# Designing a minibinder against Endonuclease III

The surface the binder covers on Endonuclease III, from the PVC group, is made of helices and neighbouring loops, with nonpolar side chains interspersed among polar and charged ones.

Target sequence, possibly a single domain: MFPVAECALHHESAFQLLVATILSAQCTDERVNMATPELFQKYPDAATLAESRQEDVEAIVKPLGFFRNKASNIRAMAASLVERFEGNVPQCLDDLVTLPGVGRKTASVVLGTWFGIPSGVVVDTHVRRISNLLGLTTSQNPEIIERDLMQLLPKKDWINFSHRIIHHGRRTCIARRPRCTDCDLLPMCPRVGLPPIHE

Starting binder, 87 residues: PDDELLALMFEIFAMFMKKFLRKRAKKRDSKDTNKSTVVEEMKKYFKNFAKNFSKWAKKNGIDDDFIREFMEFFFDFFEEAAAEAAV

Modelled complex:
């Protein structure tokens, strides 16, 4: 339980969060936050950072360690945003991971924290049980279940779906004995693997 | 039923339709009549869902105007999705 929305990195935009997250590699959030006020004052958006001089950016991020590579990455990332996305931070994982210096972890932070889009569907015991009962998956492996559910749900619904299923599992679709006769999902539920109700 | 339960029902229904469409799309490559067959299979599925949903909604006191709007929305969604699955 580490919500992506609790981010210690200071930011006022998706772009600032993306830059700060790249800079946070092998560095504390506190140290990044000490450097980013000056950086964002000079380079508030992708266009201005893309036009920066490497040496000027290096001087600002020097206290962070690995600063030459970090400076190069954020400048290249900004240039890519200008060239490919009209200076905007894309809202999907596949586009984000194509940016220089942006891996899946960085992309997941930006999507979750700024856009409210999780990188996956949370699969606990309730989600695992109920998604199988509903026939949405045939696996017991949480990673496979997550993939199966992600293919069926729009990204904006991933968090809420998990919460709704967990709540339903606690009140109605109970692990020991699902309360199917009292379940409002019964008309649409295939009840995979459960005995007939009348027996 | 509260709004959270209704949202869950809509999510699950949409997931079933997407799963069905993907399954029929993969099968389409093997036959010329796949488009017509897909539409007929989807019509059966939607008809059964609509019957069960309408029965459930009336039992739970959901007003007829909401039921009608919901069915019209999903009928339009169904027709558009069926056309896209065929191509």

All structures and binding effects here are model predictions, and none is an experimental finding. Each step edits the parent, the best design so far. Edits always refer to binder residues.

## 1. L5M

Following L5M, the complex is predicted to be more stable. The starting binder has no reliable placement, whereas M5, in helix 1, rests against target D184 and L185. Methionine's longer, flexible chain may reach this loop more easily than leucine. The variant becomes the parent.

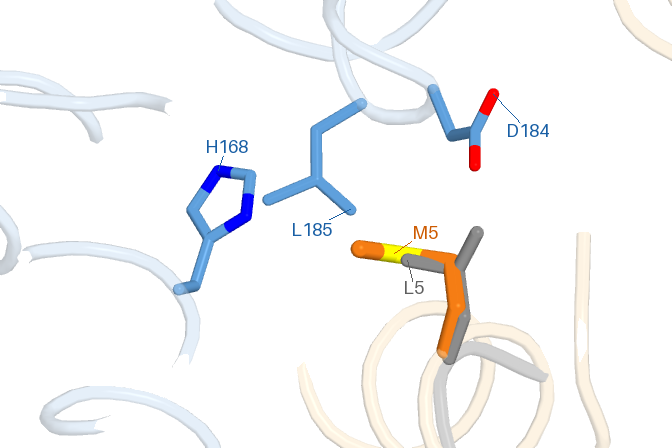
L5M beside target H168, D184 and L185, with the old side chain gray, the new one orange and target residues blue. These views use one predicted model apiece and draw its polar contacts as dashes; only those that persist from model to model count as bonds in the text.

## 2. M15A, F16Q, N48I

With these edits in place, predicted binding stays about level. In helix 1, M15 touches target L136, L149, L152, L153 and F161; alanine keeps only L152. F16 lies against target L134, L136 and M188, while Q16 hydrogen-bonds to the L134 and M188 backbones, perhaps offsetting lost packing. Position 48, in helix 2, makes no lasting contact either way. The parent stays.

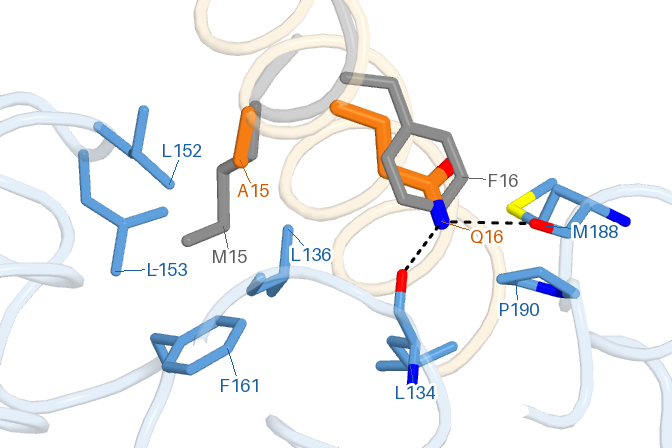
M15A and F16Q with target L134, L136, L152, F161 and M188.

## 3. M15A

With M15A alone, the binder appears to roughly match the parent in predicted binding. Alanine only grazes target L136, L152 and L153, and binder F16 loses target L134. The contacts do not explain why this costs so little. M15 is kept.

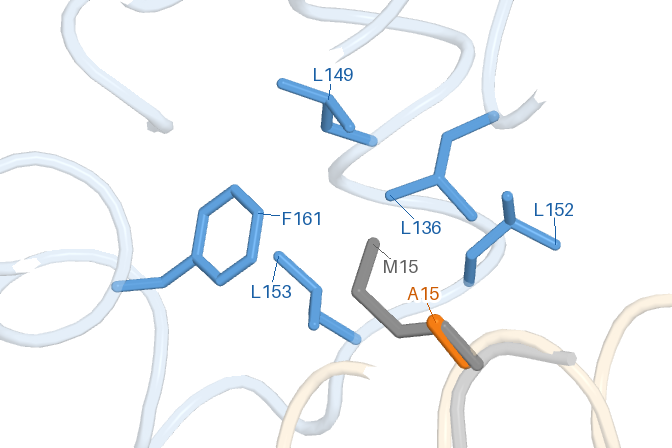
M15A among target L136, L149, L152, L153 and F161.

## 4. L8Q

Under L8Q, the interface is expected to become much weaker. L8, in helix 1, nestles among target F161, R164, I165 and H168, and the variant cannot be placed reliably. A polar amide probably sheds water here without finding compensating partners. L8 stays.

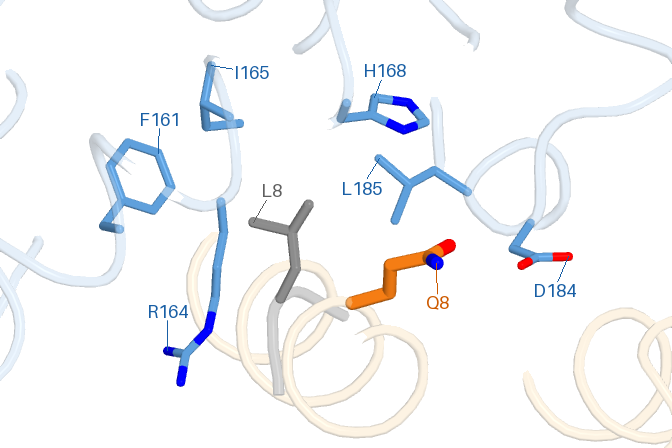
L8Q, overlaid on the parent's pose, near target F161, R164, I165 and H168.

## 5. L8Y, R22K, F49V

Against the parent, this variant's predicted binding is far worse, and its position is uncertain. The edits replace L8, the R22 hydrogen bonds to target Q151, and helix 2's F49, which touches target M188. Tyrosine may crowd the L8 site, but no single edit can be blamed. All are dropped.

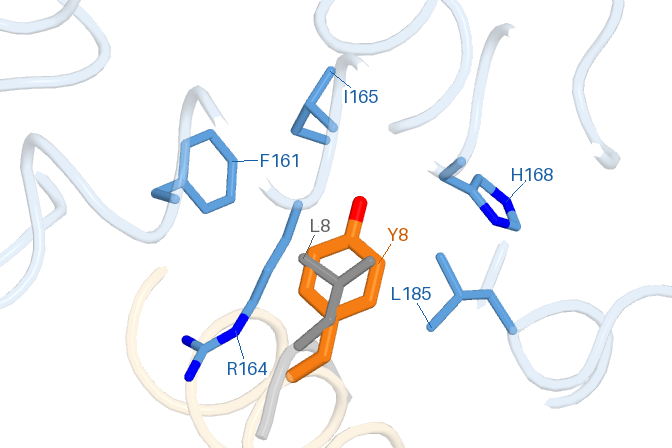
L8Y with target F161, R164, I165, H168 and L185.

## 6. E11F, F16V, F49Y

Following these edits, the modelled complex is far less stable, with no dependable arrangement. In the parent, helix 1's E11 touches target F161 and forms a salt bridge with R164, though it also sits near the like-charged D157. Phenylalanine cannot pair with R164, and two aromatic contacts with target M188 change too, so the cause is unresolved. The parent stays.

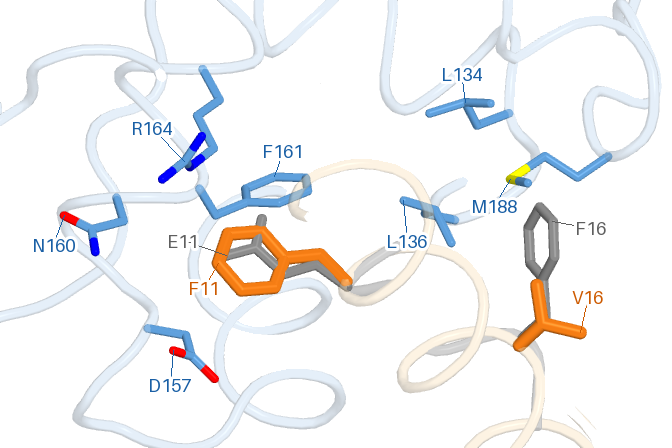
E11F and F16V near target L134, L136, D157, F161 and R164.

## 7. F13Y, F16Q, R22K

With these helix 1 edits in place, computed binding is about level. Position 13 skims target M188 with either ring. Q16 again trades packing for hydrogen bonds to the target L134 and M188 backbones. K22 loses arginine's hydrogen bonds and just brushes target Q151 and L152, suggesting those bonds are dispensable. None is carried forward.

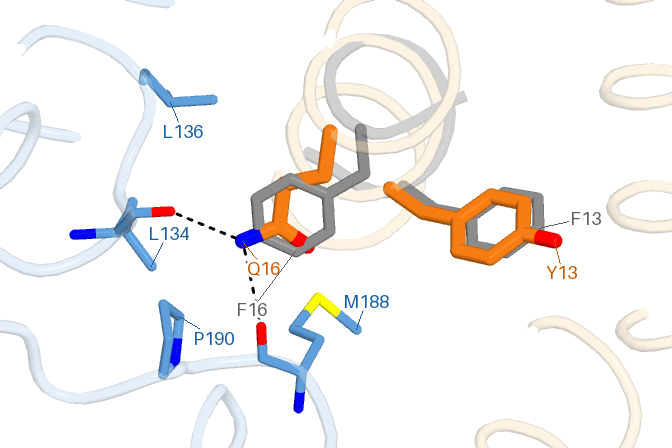
F16Q and F13Y with target L134, L136, M188 and P190.

## 8. F16S

With F16S, the binder is predicted to perform about like the parent. Serine gives up the ring's packing and only grazes target L136, while binder L8 gains target L185. Position 16 apparently does not need a large nonpolar group. The parent is unchanged.

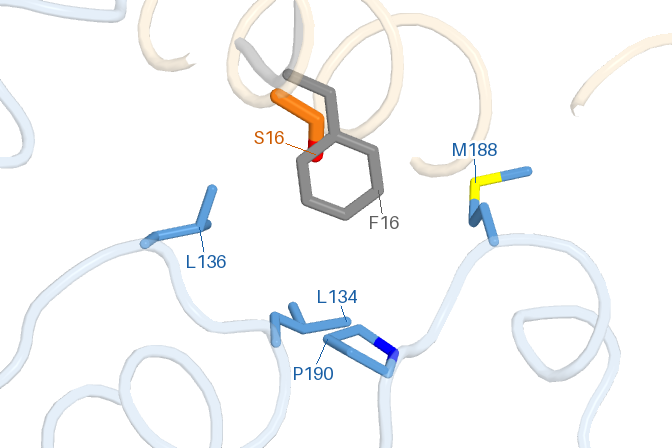
F16S near target L134, L136, M188 and P190.

## 9. M5H, R22D, F49Y

Under these edits, the predicted interface becomes much weaker and the binder's placement unclear. Histidine puts a rigid polar ring where M5 meets target D184 and L185. Aspartate reverses the charge beside target Q151, and tyrosine adds a hydroxyl to the ring contacting target M188. Any could contribute, and all are discarded.

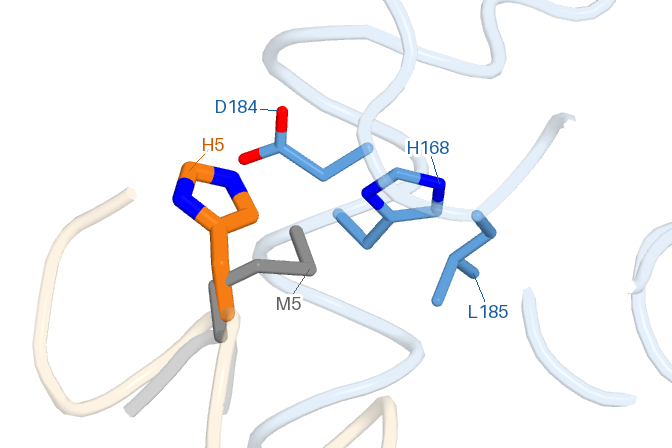
M5H beside target H168, D184 and L185.

## 10. M15N

Compared with the parent, the M15N variant is predicted to bind far worse, and it has no settled position. Methionine lies among four target leucines and F161. Since alanine is tolerated, the likely problem is asparagine's polarity in this oily patch rather than its smaller size. M15 stays.

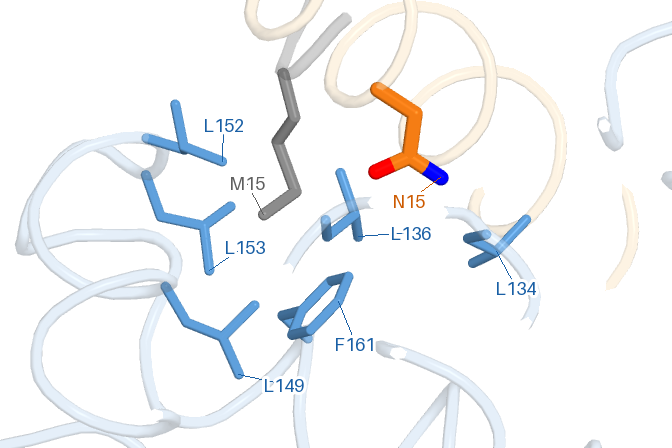
M15N, overlaid on the parent's pose, among target L136, L149, L152, L153 and F161.

## 11. M5K

Following M5K, the complex is predicted to be less stable. M5's contacts with target D184 and L185 give way to an uncertain placement. Lysine could in principle pair with D184, but the result suggests an uncharged chain suits this spot better. M5 is retained.

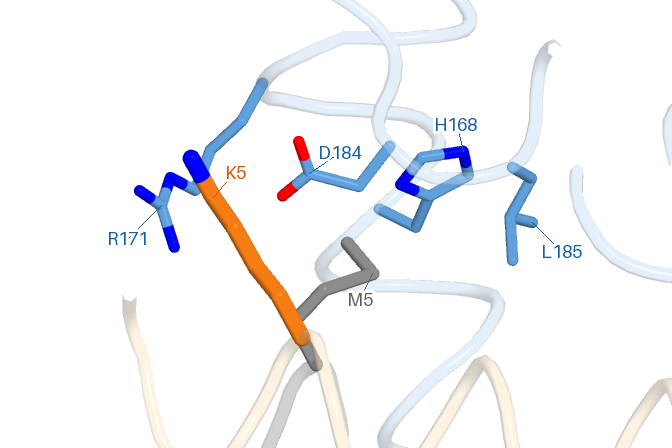
M5K near target H168, R171, D184 and L185.

## 12. E4Y, M9G, M15I

With these helix 1 edits in place, predicted binding falls sharply and no trustworthy pose remains. Tyrosine removes E4's salt bridge to target R164. Glycine removes M9's packing against target L185 and M188 and may loosen the helix. Branched isoleucine may fit the M15 site poorly. These effects cannot be separated, and the parent stays.

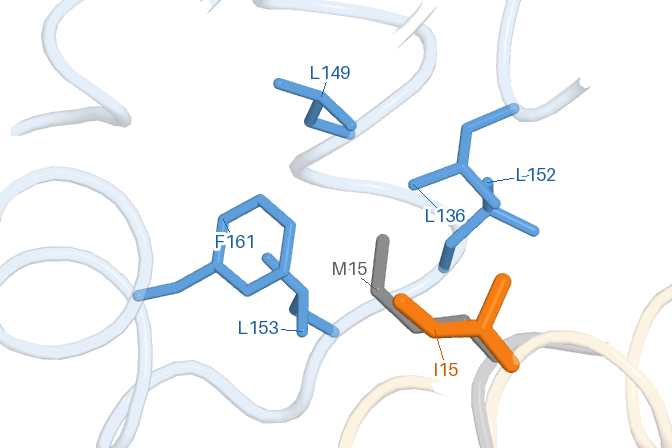
M15I among target L136, L149, L152, L153 and F161.

## 13. P1H, M15N, K18I

With these edits, the binder is expected to fall far short of the parent, and it cannot be positioned reliably. P1, in the terminal loop, touches target D184; K18, in helix 1, hydrogen-bonds to the target Q151 backbone and rests on L152. M15N alone causes a large drop, so little can be learned about the other two. None is kept.

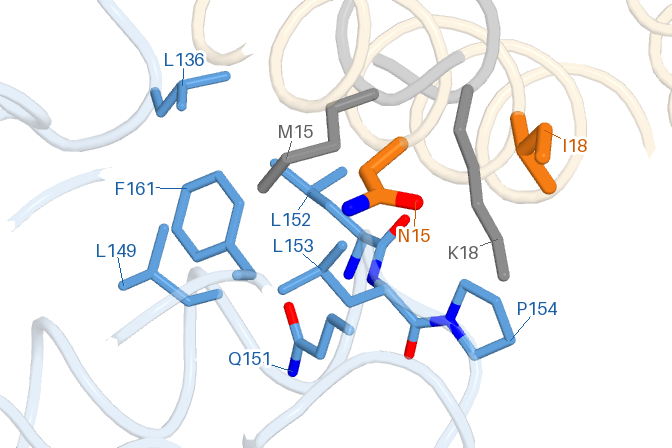
M15N and K18I, overlaid on the parent's pose, near target L136, Q151, L152 and F161.

## 14. E11Q, F16Q, K18R

Under these edits, the interface is predicted to become much stronger. Q11 exchanges the salt bridge for hydrogen bonds to target N160 and R164, still touches F161, and puts no negative charge near D157. Q16 hydrogen-bonds to the target L134 backbone, and R18 preserves lysine's contacts. Binder L8 gains target L185 and binder F49 gains P187, while binder A7 loses its packing against R164.

Relief of repulsion at position 11 is a plausible explanation, but no variant isolates it. All three edits enter the new parent.

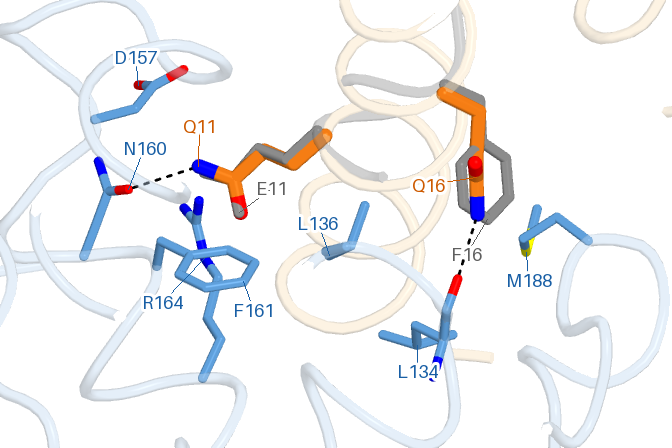
E11Q and F16Q with target L134, D157, N160, F161 and R164.

## 15. A7M, M9I, Y45L

Set against the parent, this variant's computed binding is far worse. M7 packs against target R164, which alanine hardly reaches, and binder Q16 adds a hydrogen bond to the target M188 backbone. However, I9 keeps target M188 but loses L185, and helix 2 loses Y45's hydrogen bond to the M188 backbone. The losses may outweigh the gains. The parent stays.

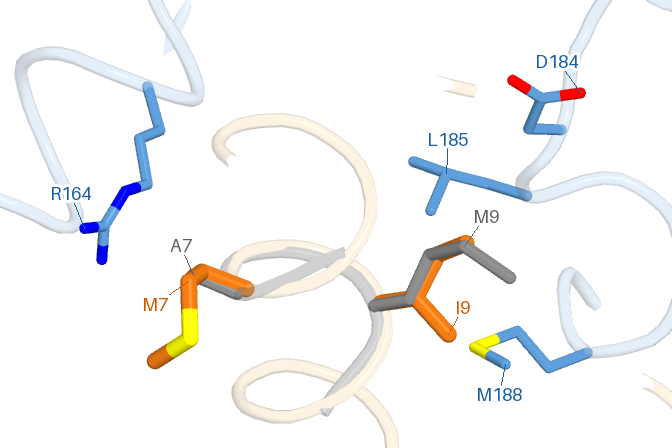
M9I and A7M with target R164, D184, L185 and M188.

## 16. L8I, Q11R, Y45R

Following these edits, the predicted complex is far less stable and its geometry doubtful. Isoleucine reshapes the L8 contact with target F161, R164, I165 and L185. R11 could bring positive charge near target R164, and R45 replaces the tyrosine bonded to the target M188 backbone. Their individual costs are unknown, and all are dropped.

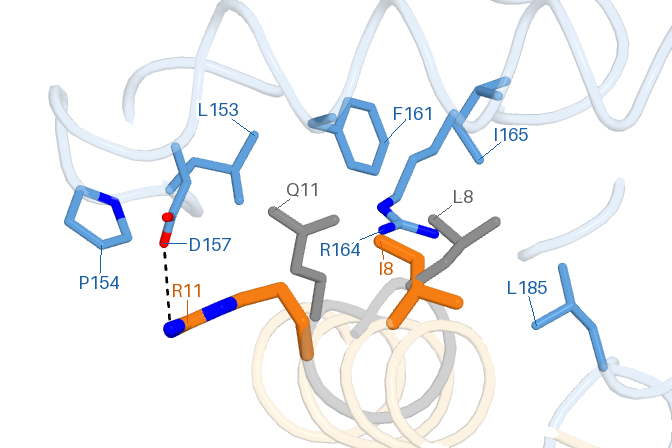
Q11R and L8I near target D157, F161, R164, I165 and L185.

## 17. R22K

With R22K in place, modelled binding stays about level. Lysine still lies against target Q151 but loses arginine's hydrogen bond, which, as in step 7, seems to add little. R22 is kept.

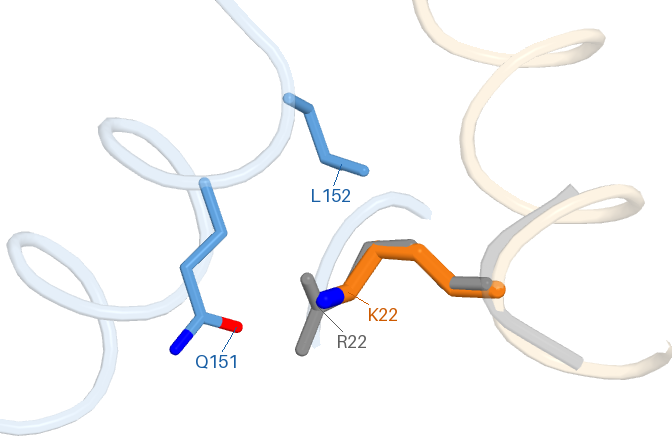
R22K beside target Q151 and L152.

## What this target wants from a binder

The best design comes from step 14 and carries L5M, E11Q, F16Q and K18R. It has a confidently modelled interface and is predicted to bind far better than the start.

Final sequence: PDDEMLALMFQIFAMQMRKFLRKRAKKRDSKDTNKSTVVEEMKKYFKNFAKNFSKWAKKNGIDDDFIREFMEFFFDFFEEAAAEAAV

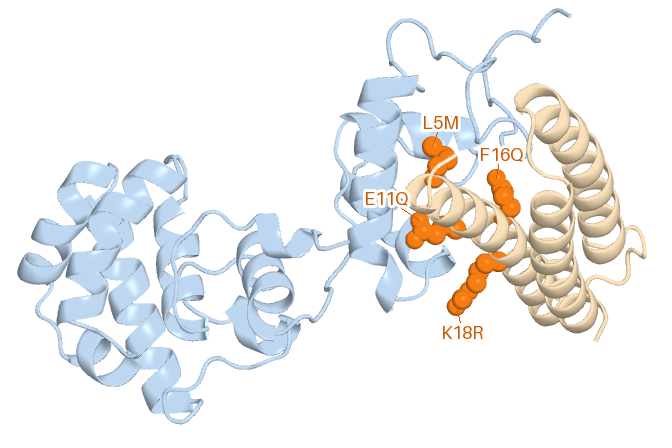
The final complex, with the target pale blue, the binder pale orange and side chains that differ from the start as orange spheres.

The predictions favor a nonpolar stripe along binder helix 1: M5, L8, M9, I12 and M15, covering target L134, L136, L152, L153, F161, I165, L185 and M188. Single edits support methionine over leucine or lysine at 5, leucine over glutamine at 8, and methionine or alanine over asparagine at 15.

Beside the stripe, they favor Q11 facing target N160 and R164, together with Q16 and R18 bonding to the target backbone, although these three are supported only as a set. Binder E4 supplies a salt bridge to R164. Position 16 also accepts phenylalanine or serine, and position 22 accepts lysine.

In helix 2, binder Y45, F49, F53 and W56 cover target D184, P187 and M188. Variants changing Y45 or F49 all fare poorly in prediction, but always carry other edits, so keeping these rings is a precaution. The clearest things to avoid are charge at position 5 and polar amides at 8 and 15.